# Reading the interface of a minibinder, mutation by mutation

The starting design is a 73-residue helical minibinder modelled against a bacterial DUF4376 domain-containing protein. All structures and binding effects here are model predictions, not experimental findings.

Target sequence: MSHVWTVQALDYAVSSGGKTNVVGTVHWRATKTQGDDIVEVYGTVGLADPGDTFIEWAKVTQADAIAWAKAALGSDEVTRLEASLDAQLTEKITPTTGSGRPWAA

Starting binder: QSLDEITDEFLEKRAKKYGLSPDDFEEARDAMIKFFRNQGYDDEISEEEIPRLLQAMNYFFQYQYNNKIKPRQ

In silico complex, binder last:
């Protein structure tokens, strides 16, 4: 099973370093699914200055933004996040703990 | 163009500016290739994709430099 990353939003500076609409923050979400069971983690990551690698806002795709988020988080953090999804899904499928309010049943 | 070639060119352009020793260069190269290959990049990257990949490489390199390389310099 693979982890699915999506981008919920990009925050941008309207003008920065002579460029227009420069993305500075990615709001990301990652999920893992088995059957009807879905687990998720989400967060943000700040982006460094793109320098001469800048591409125009109108040409940015979700695939680009996902790649940027993963790159900016770094391999250790991406691995940790994905391992967390794995562990969360395992617990959801075969629970070892629970929570609830017996008086609400 | 291959991921290896793009990575080499990316890092060669930045080696002097960031003071990369030969060991730092190889470490960054290996990490970058491993990371982007795991993301699905292969040996046939189109001219259209290259600028998009370079921007992601910039973000990954800044992570590598600031967290792995710079502290040792």
């Amino acid at each position: 099973m693979s982890h699915v990353w999506t981008v919920q939003a990009l925050d941008y500076a309207v003008s920065s370093g002579g460029k227009t609409n420069v993305v500075g923050t990615v709001h990301w979400r990652a999920t893992k699914t088995q059957g009807d069971d879905i687990v998720e983690v989400y967060g943000t990551v700040g982006l460094a200055d793109p320098g001469d690698t800048f591409i125009e806002w109108a040409k940015v795709t979700q695939a680009d933004a996902i790649a940027w988020a993963k790159a900016a988080l770094g391999s250790d953090e991406v691995t940790r996040l994905e391992a967390s999804l794995d562990a969360q899904l395992t617990e959801k499928i075969t629970p070892t703990t629970g929570s609830g309010r017996p008086w609400a049943a | 163009q291959s991921l290896d070639e793009i990575t080499d060119e990316f890092l060669e352009k930045r080696a002097k500016k960031y003071g990369l020793s030969p060991d730092d260069f190889e470490e960054a190269r290996d990490a970058m290739i491993k990371f982007f290959r795991n993301q699905g990049y292969d040996d046939e990257i189109s001219e259209e994709e290259i600028p998009r990949l370079l921007q992601a490489m910039n973000y990954f390199f800044q992570y590598q430099y600031n967290n792995k390389i710079k502290p040792r310099q």

The binder leans mostly on its third helix, where Gln55, Ala56, Tyr59 and Phe60 meet a largely nonpolar target surface around Leu47, Trp68 and Ala71. On the same helix, Arg52 pairs with target Asp64, and Asn58, Gln62 and Tyr63 touch target loops. Helix 2 sets Phe35 and Gln39 against target Lys70, while Arg14 on helix 1 forms a salt bridge with target Asp52. Mutations always refer to the binder, and each mutant is built on and compared with the running best.

## Mutant 1

In the Arg14Glu/Phe35Ala mutant, the binder's predicted hold on the target is weaker. Glutamate gives up the salt bridge with target Asp52, a residue of like charge. Alanine no longer reaches target Lys70, Ala71 and Ser75, which the phenylalanine ring covered. Either loss could contribute.

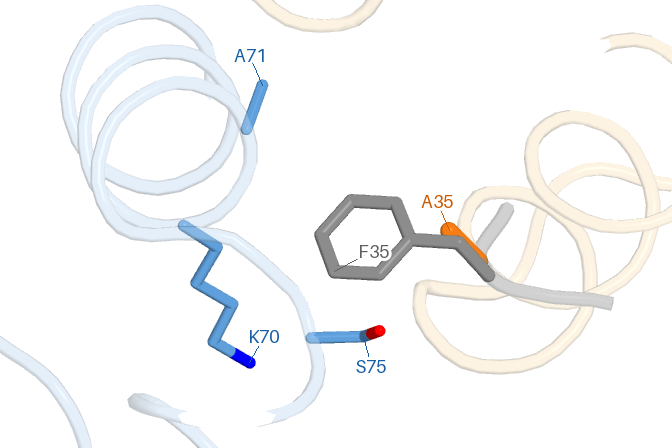
Phe35Ala beside target Lys70, Ala71 and Ser75, with the old side chain gray, the new one orange and target residues blue. Dashes in these pictures mark polar contacts in a single prediction; the text follows the consensus of the predictions, so the two can differ.

## Mutant 2

The Tyr59Val/Phe60Trp/Tyr63Ala mutant is predicted to be a worse binder than the running best. Val59 keeps target Trp68 and Ala72 and adds Ala71, but loses Leu47 and Ala48, perhaps because it is too short. Trp60 still rests on target Ala71, while Ala63 trades target Gly74 for Ala72. New hydrogen bonds from binder Gln64 to the target backbone apparently do not compensate.

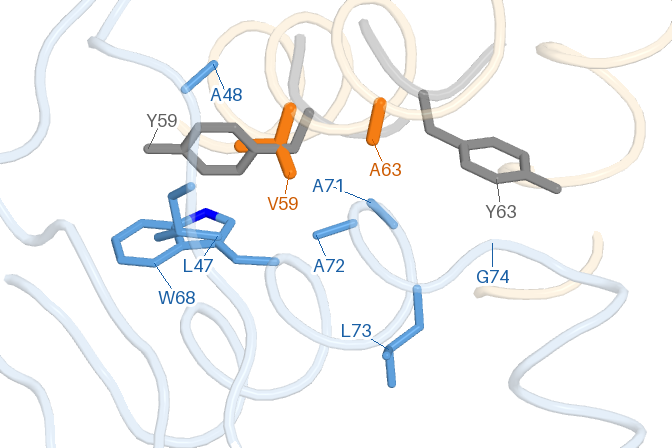
Tyr59Val and Tyr63Ala with target Leu47, Ala48, Trp68 and Ala71 through Gly74.

## Mutant 3

Per the model, Arg14Leu/Phe35Met/Phe60Trp probably lowers affinity sharply. The mutations remove the charge facing target Asp52, swap a flat ring for a flexible chain, and enlarge the ring beside target Ala71. No reliable placement of the binder emerges, so the new contacts cannot be read.

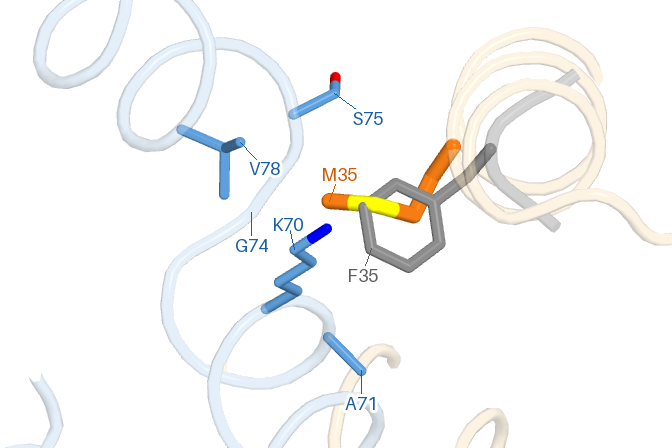
Phe35Met near target Lys70, Ala71, Gly74, Ser75 and Val78.

## Mutant 4

With Gln39Glu/Gln62Glu/Tyr63Phe, predicted binding goes down. Glu39 turns a hydrogen bond with target Lys70 into a salt bridge, Glu62 stays against target Ala48, and Phe63 shifts from target Gly74 to Ala72. Binder Arg14 loses its salt bridge. One possible cost is the added negative charge, since this target face already carries several aspartates.

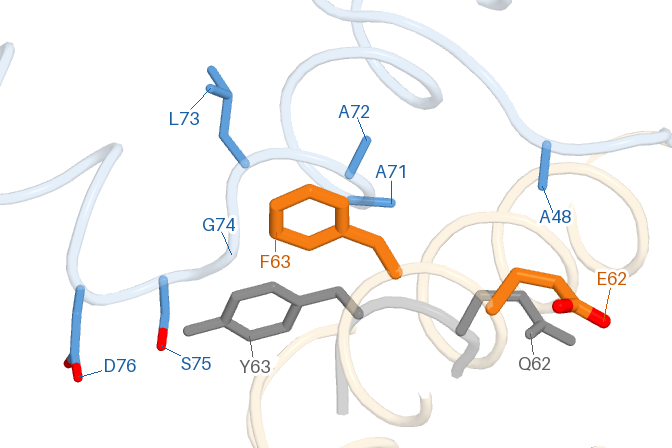
Tyr63Phe and Gln62Glu with target Ala48 and Ala71 through Asp76.

## Mutant 5

With Arg14Asn, the binder is expected to bind about as well as before, and the starting design remains the running best. The short, neutral asparagine has no lasting contact with target Asp52. That salt bridge therefore seems dispensable here, which points toward position 35 in mutant 1, although glutamate at 14 could carry its own penalty.

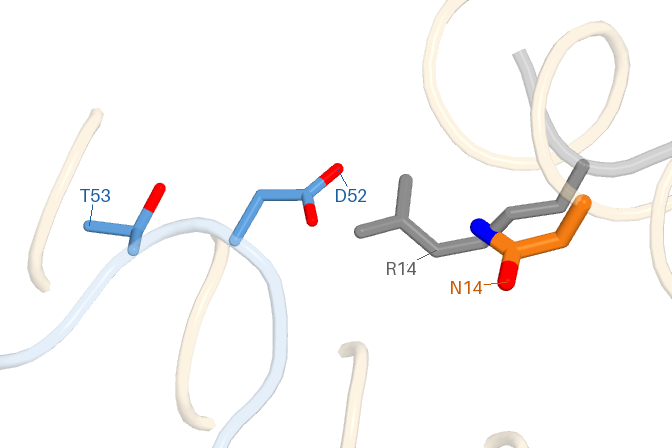
Arg14Asn near target Asp52 and Thr53.

## Mutant 6

In the Gln55Leu/Ala56Pro mutant, the modelled hold on the target is stronger, and this becomes the running best. Leu55 loses glutamine's hydrogen bond to the backbone of target Ile55, but keeps the surrounding packing and adds target Pro50. Pro56 extends alanine's contact with target Ala67 to Trp68. Proline often suits the first turn of a helix, and its ring offers more nonpolar surface. Better packing plausibly explains the pair's gain.

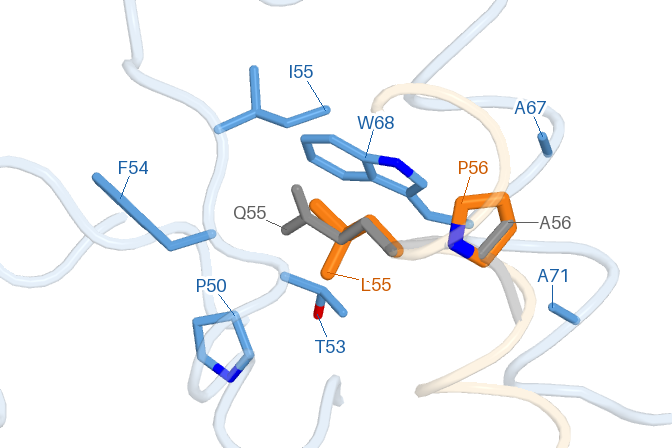
Gln55Leu and Ala56Pro among target Pro50, Thr53, Ile55, Ala67 and Trp68.

## Mutant 7

The Arg14Asn/Phe35Lys mutant is predicted to be a far worse binder than the running best, and the model cannot settle on a bound arrangement. Because Arg14Asn alone was tolerated in the starting design, Lys35 is the likelier cause. It would replace a nonpolar ring with a positive charge beside target Lys70.

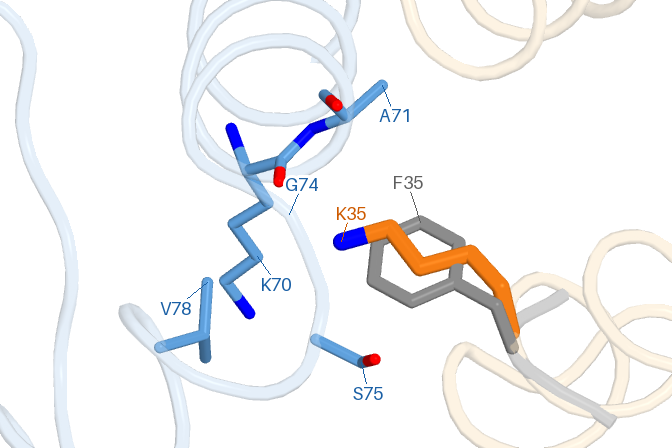
Phe35Lys, laid onto the earlier design's pose, near target Lys70, Ala71 and Ser75.

## Mutant 8

Per the model, Phe36Tyr/Gln62Glu probably lowers affinity a great deal. Phe36, on helix 2, only grazes target Ala71, and tyrosine loses even that. Glu62 still lies against target Ala48, while binder Gln39 loses its hydrogen bond to target Lys70. These modest contact changes do not explain so large a drop.

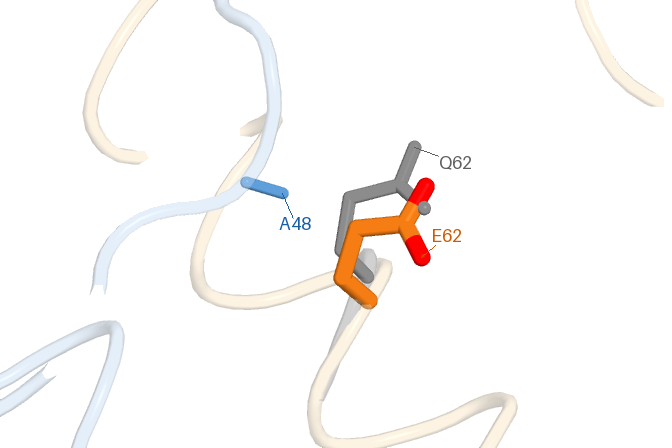
Gln62Glu beside target Ala48.

## Mutant 9

With Lys13Arg/Arg52Pro, predicted binding falls steeply. In the running best, Lys13 on helix 1 pairs with target Asp52, a link that Arg13 does not keep. Pro52 only brushes target Asp64 and can supply neither arginine's salt bridge there nor its hydrogen bond to the backbone of target Lys59.

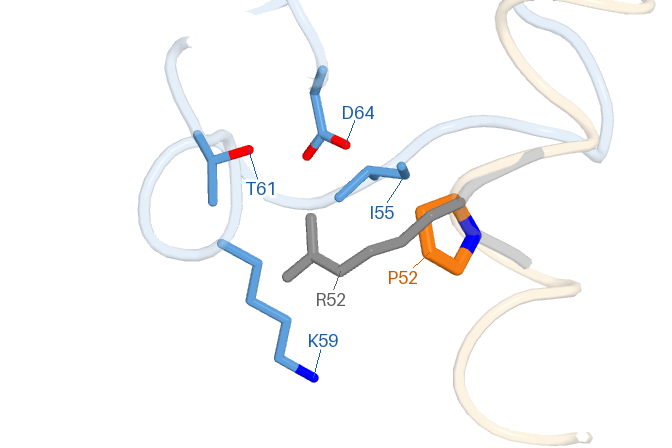
Arg52Pro with target Ile55, Lys59, Thr61 and Asp64.

## Mutant 10

With Arg14Tyr/Phe35Arg, the binder is expected to bind much less avidly, and its position on the target is uncertain. Tyrosine cannot form a salt bridge with target Asp52, and arginine would bring positive charge near target Lys70. Losing the Phe35 ring may be the common problem in these mutants, though position 14 has changed alongside it each time.

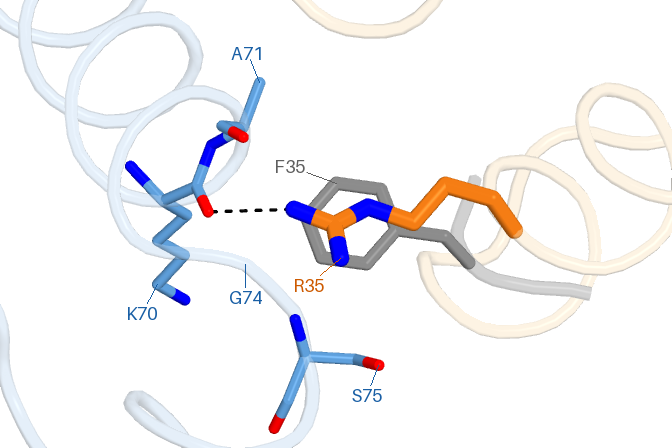
Phe35Arg near target Lys70, Ala71, Gly74 and Ser75.

## Mutant 11

In the Arg52Val/Leu55Met/Tyr59Arg mutant, the predicted hold is far weaker, with no dependable model of the complex. Valine removes the charge that paired with target Asp64, and methionine alters the packing against target Ile55 and Trp68. Arginine would push a charge into the nonpolar patch around target Leu47 and Trp68. Their separate effects are unresolved.

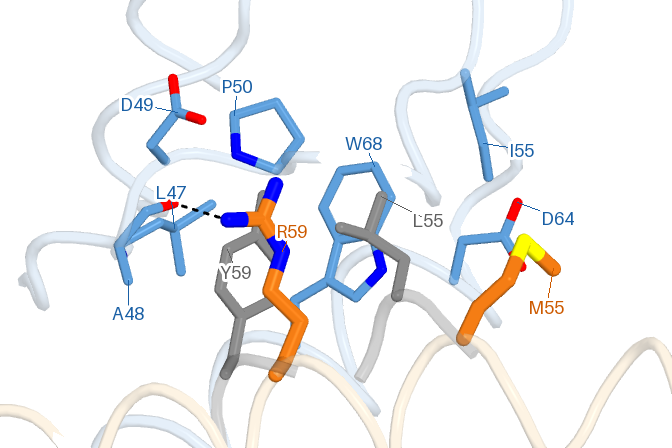
Tyr59Arg and Leu55Met with target Leu47 through Pro50, Ile55, Asp64 and Trp68.

## Mutant 12

The Arg52Gly mutant is predicted to be a far worse binder than the running best. The links to target Asp64 and Lys59 vanish, and binder Gln39 and Tyr59 also lose contacts. Glycine may loosen the helix, but proline and valine here accompanied large drops too, so the missing arginine is the simplest shared explanation.

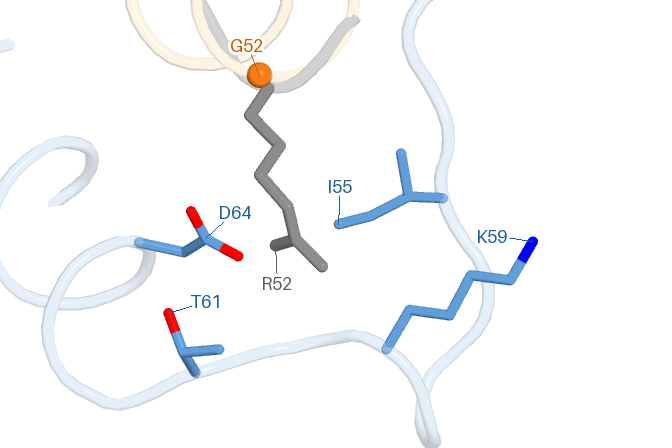
Arg52Gly with target Ile55, Lys59, Thr61 and Asp64.

## Mutant 13

Per the model, Tyr63Asn probably boosts affinity, and it joins the running best. Tyrosine lay against target Leu73 and Gly74, whereas asparagine hydrogen-bonds to the backbone of target Ala72 and Leu73. Binder Tyr59 also gains contact with target Ala71. Backbone groups at the end of a helix often lack partners, which may be why a small amide suits this spot.

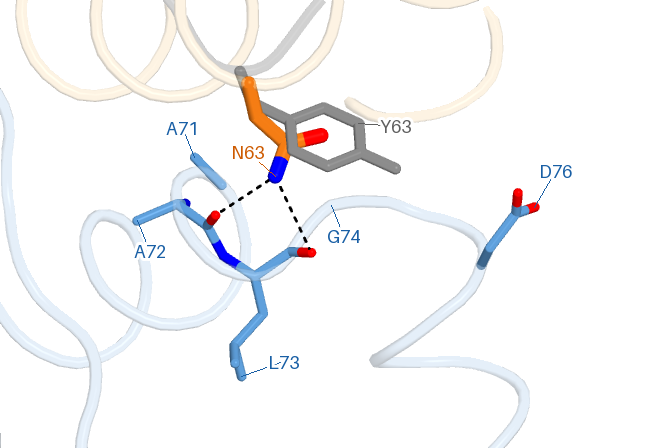
Tyr63Asn beside target Ala71 through Gly74 and Asp76.

## Mutant 14

With Ile45Phe, predicted binding stays roughly level, and the mutation is not kept. Position 45 lies in a binder loop, where neither side chain makes steady contact with the target. The ring presumably has nothing to add to the interface.

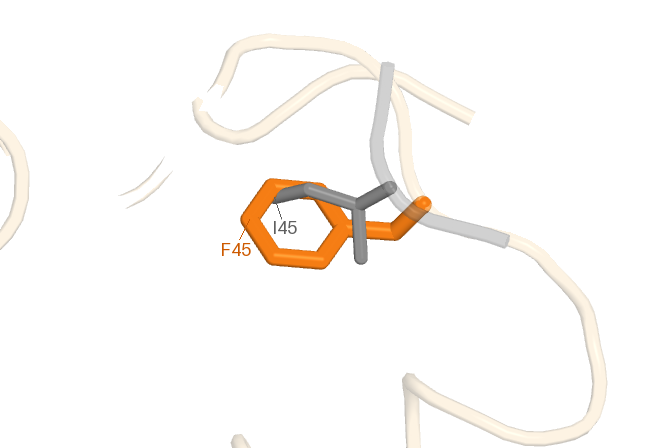
Ile45Phe, with no target residue close enough to be drawn.

## Mutant 15

With Asp4Glu/Asn63Tyr, the binder is expected to bind less avidly. Position 4, on helix 1, stays clear of the target with either acid. Tyr63 again lies against target Leu73 and Gly74, giving up asparagine's backbone hydrogen bonds. This reversal is the probable cause and agrees with mutant 13.

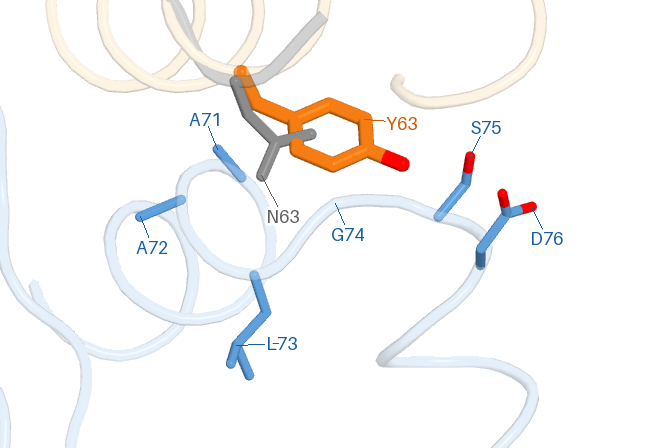
Asn63Tyr beside target Ala71 through Asp76.

## Mutant 16

In the Pro51Tyr/Leu55Gln/Tyr59Ile mutant, the computed hold is stronger, and all three mutations enter the running best. Tyr51, on helix 3, packs against target Ile55, which proline hardly reached. The restored Gln55 keeps target Thr53 and Trp68 but releases Pro50 and Ile55. Ile59 loses target Ala48 yet retains Leu47, Trp68, Ala71 and Ala72; the shorter valine had missed Leu47. Tyr51 may be taking over some of leucine's work, but no single mutation can be credited.

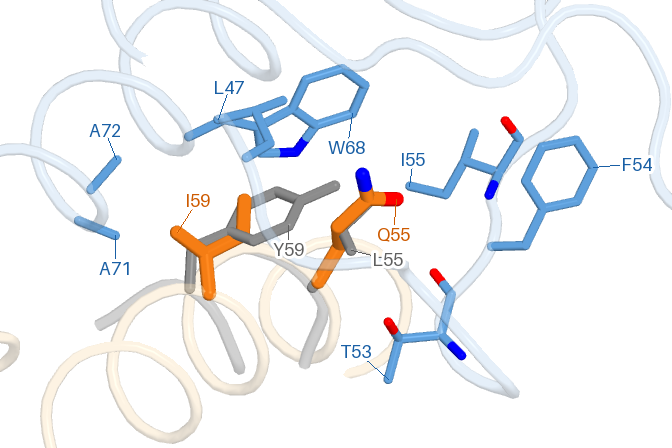
Tyr59Ile and Leu55Gln with target Leu47, Thr53, Ile55, Trp68, Ala71 and Ala72.

## Mutant 17

The Arg14Val/Gln39Glu mutant is predicted to be a worse binder than the running best. Valine drops the salt bridge with target Asp52, while Glu39 gains one with target Lys70, which glutamine now scarcely touches. As in mutant 4, the new ion pair brings no net gain, perhaps because exposed charges are already well satisfied by water.

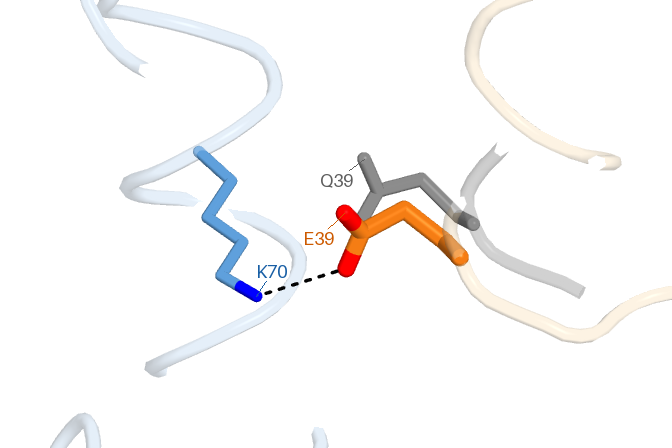
Gln39Glu beside target Lys70.

## Mutant 18

Per the model, Gln39Gly/Leu54His/Asn58Leu probably lowers affinity greatly. Gly39 leaves target Lys70 and may destabilize helix 2. On helix 3, His54 and Leu58 both still touch target Thr53, but leucine cannot make asparagine's hydrogen bond to the backbone of target Asp49. Binder Arg14, Ile59 and Gln62 also lose contacts, suggesting a wider disturbance.

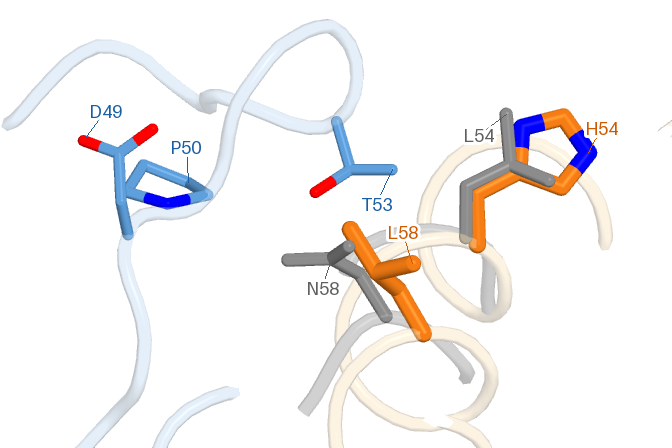
Asn58Leu and Leu54His near target Asp49, Pro50 and Thr53.

## What this target wants from a binder

The best design is mutant 16, which carries Pro51Tyr, Ala56Pro, Tyr59Ile and Tyr63Asn, with position 55 back to glutamine. It has a confidently modelled interface and is predicted to bind far better than the starting design.

Final binder: QSLDEITDEFLEKRAKKYGLSPDDFEEARDAMIKFFRNQGYDDEISEEEIYRLLQPMNIFFQNQYNNKIKPRQ

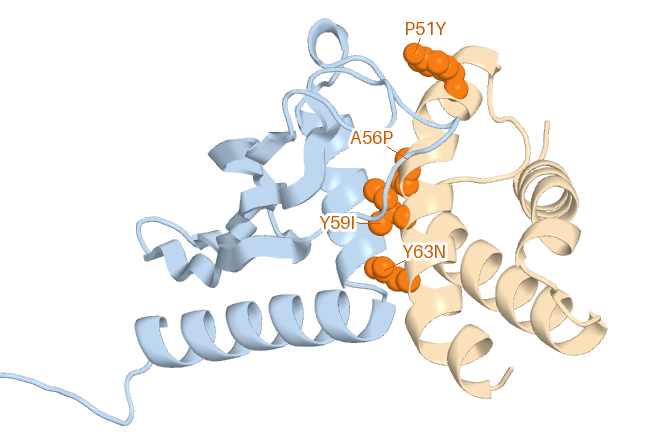
The final complex, with the target pale blue, the binder pale orange and side chains that differ from the start as orange spheres.

The predictions favor a nonpolar center on binder helix 3, with Pro56 and Ile59 against target Trp68 and its neighbors, and Tyr51 on target Ile55. Position 55 can be leucine or glutamine, depending on the residues around it. On helix 2, they favor keeping the Phe35 ring over target Lys70, Ala71 and Ser75. These preferences all rest on combined mutations.

The clearest evidence concerns the polar edges, where the predictions favor Arg52 for target Asp64 and the Lys59 backbone, and Asn63 over tyrosine for the backbone around target Ala72. Binder Asn58 also looks worth keeping for its bond to the target Asp49 backbone, while the Arg14 salt bridge appears less important.

The predictions argue against losing Arg52, placing positive charge at binder position 35 or 59, and adding glutamate at 39 or 62, even where it creates a salt bridge.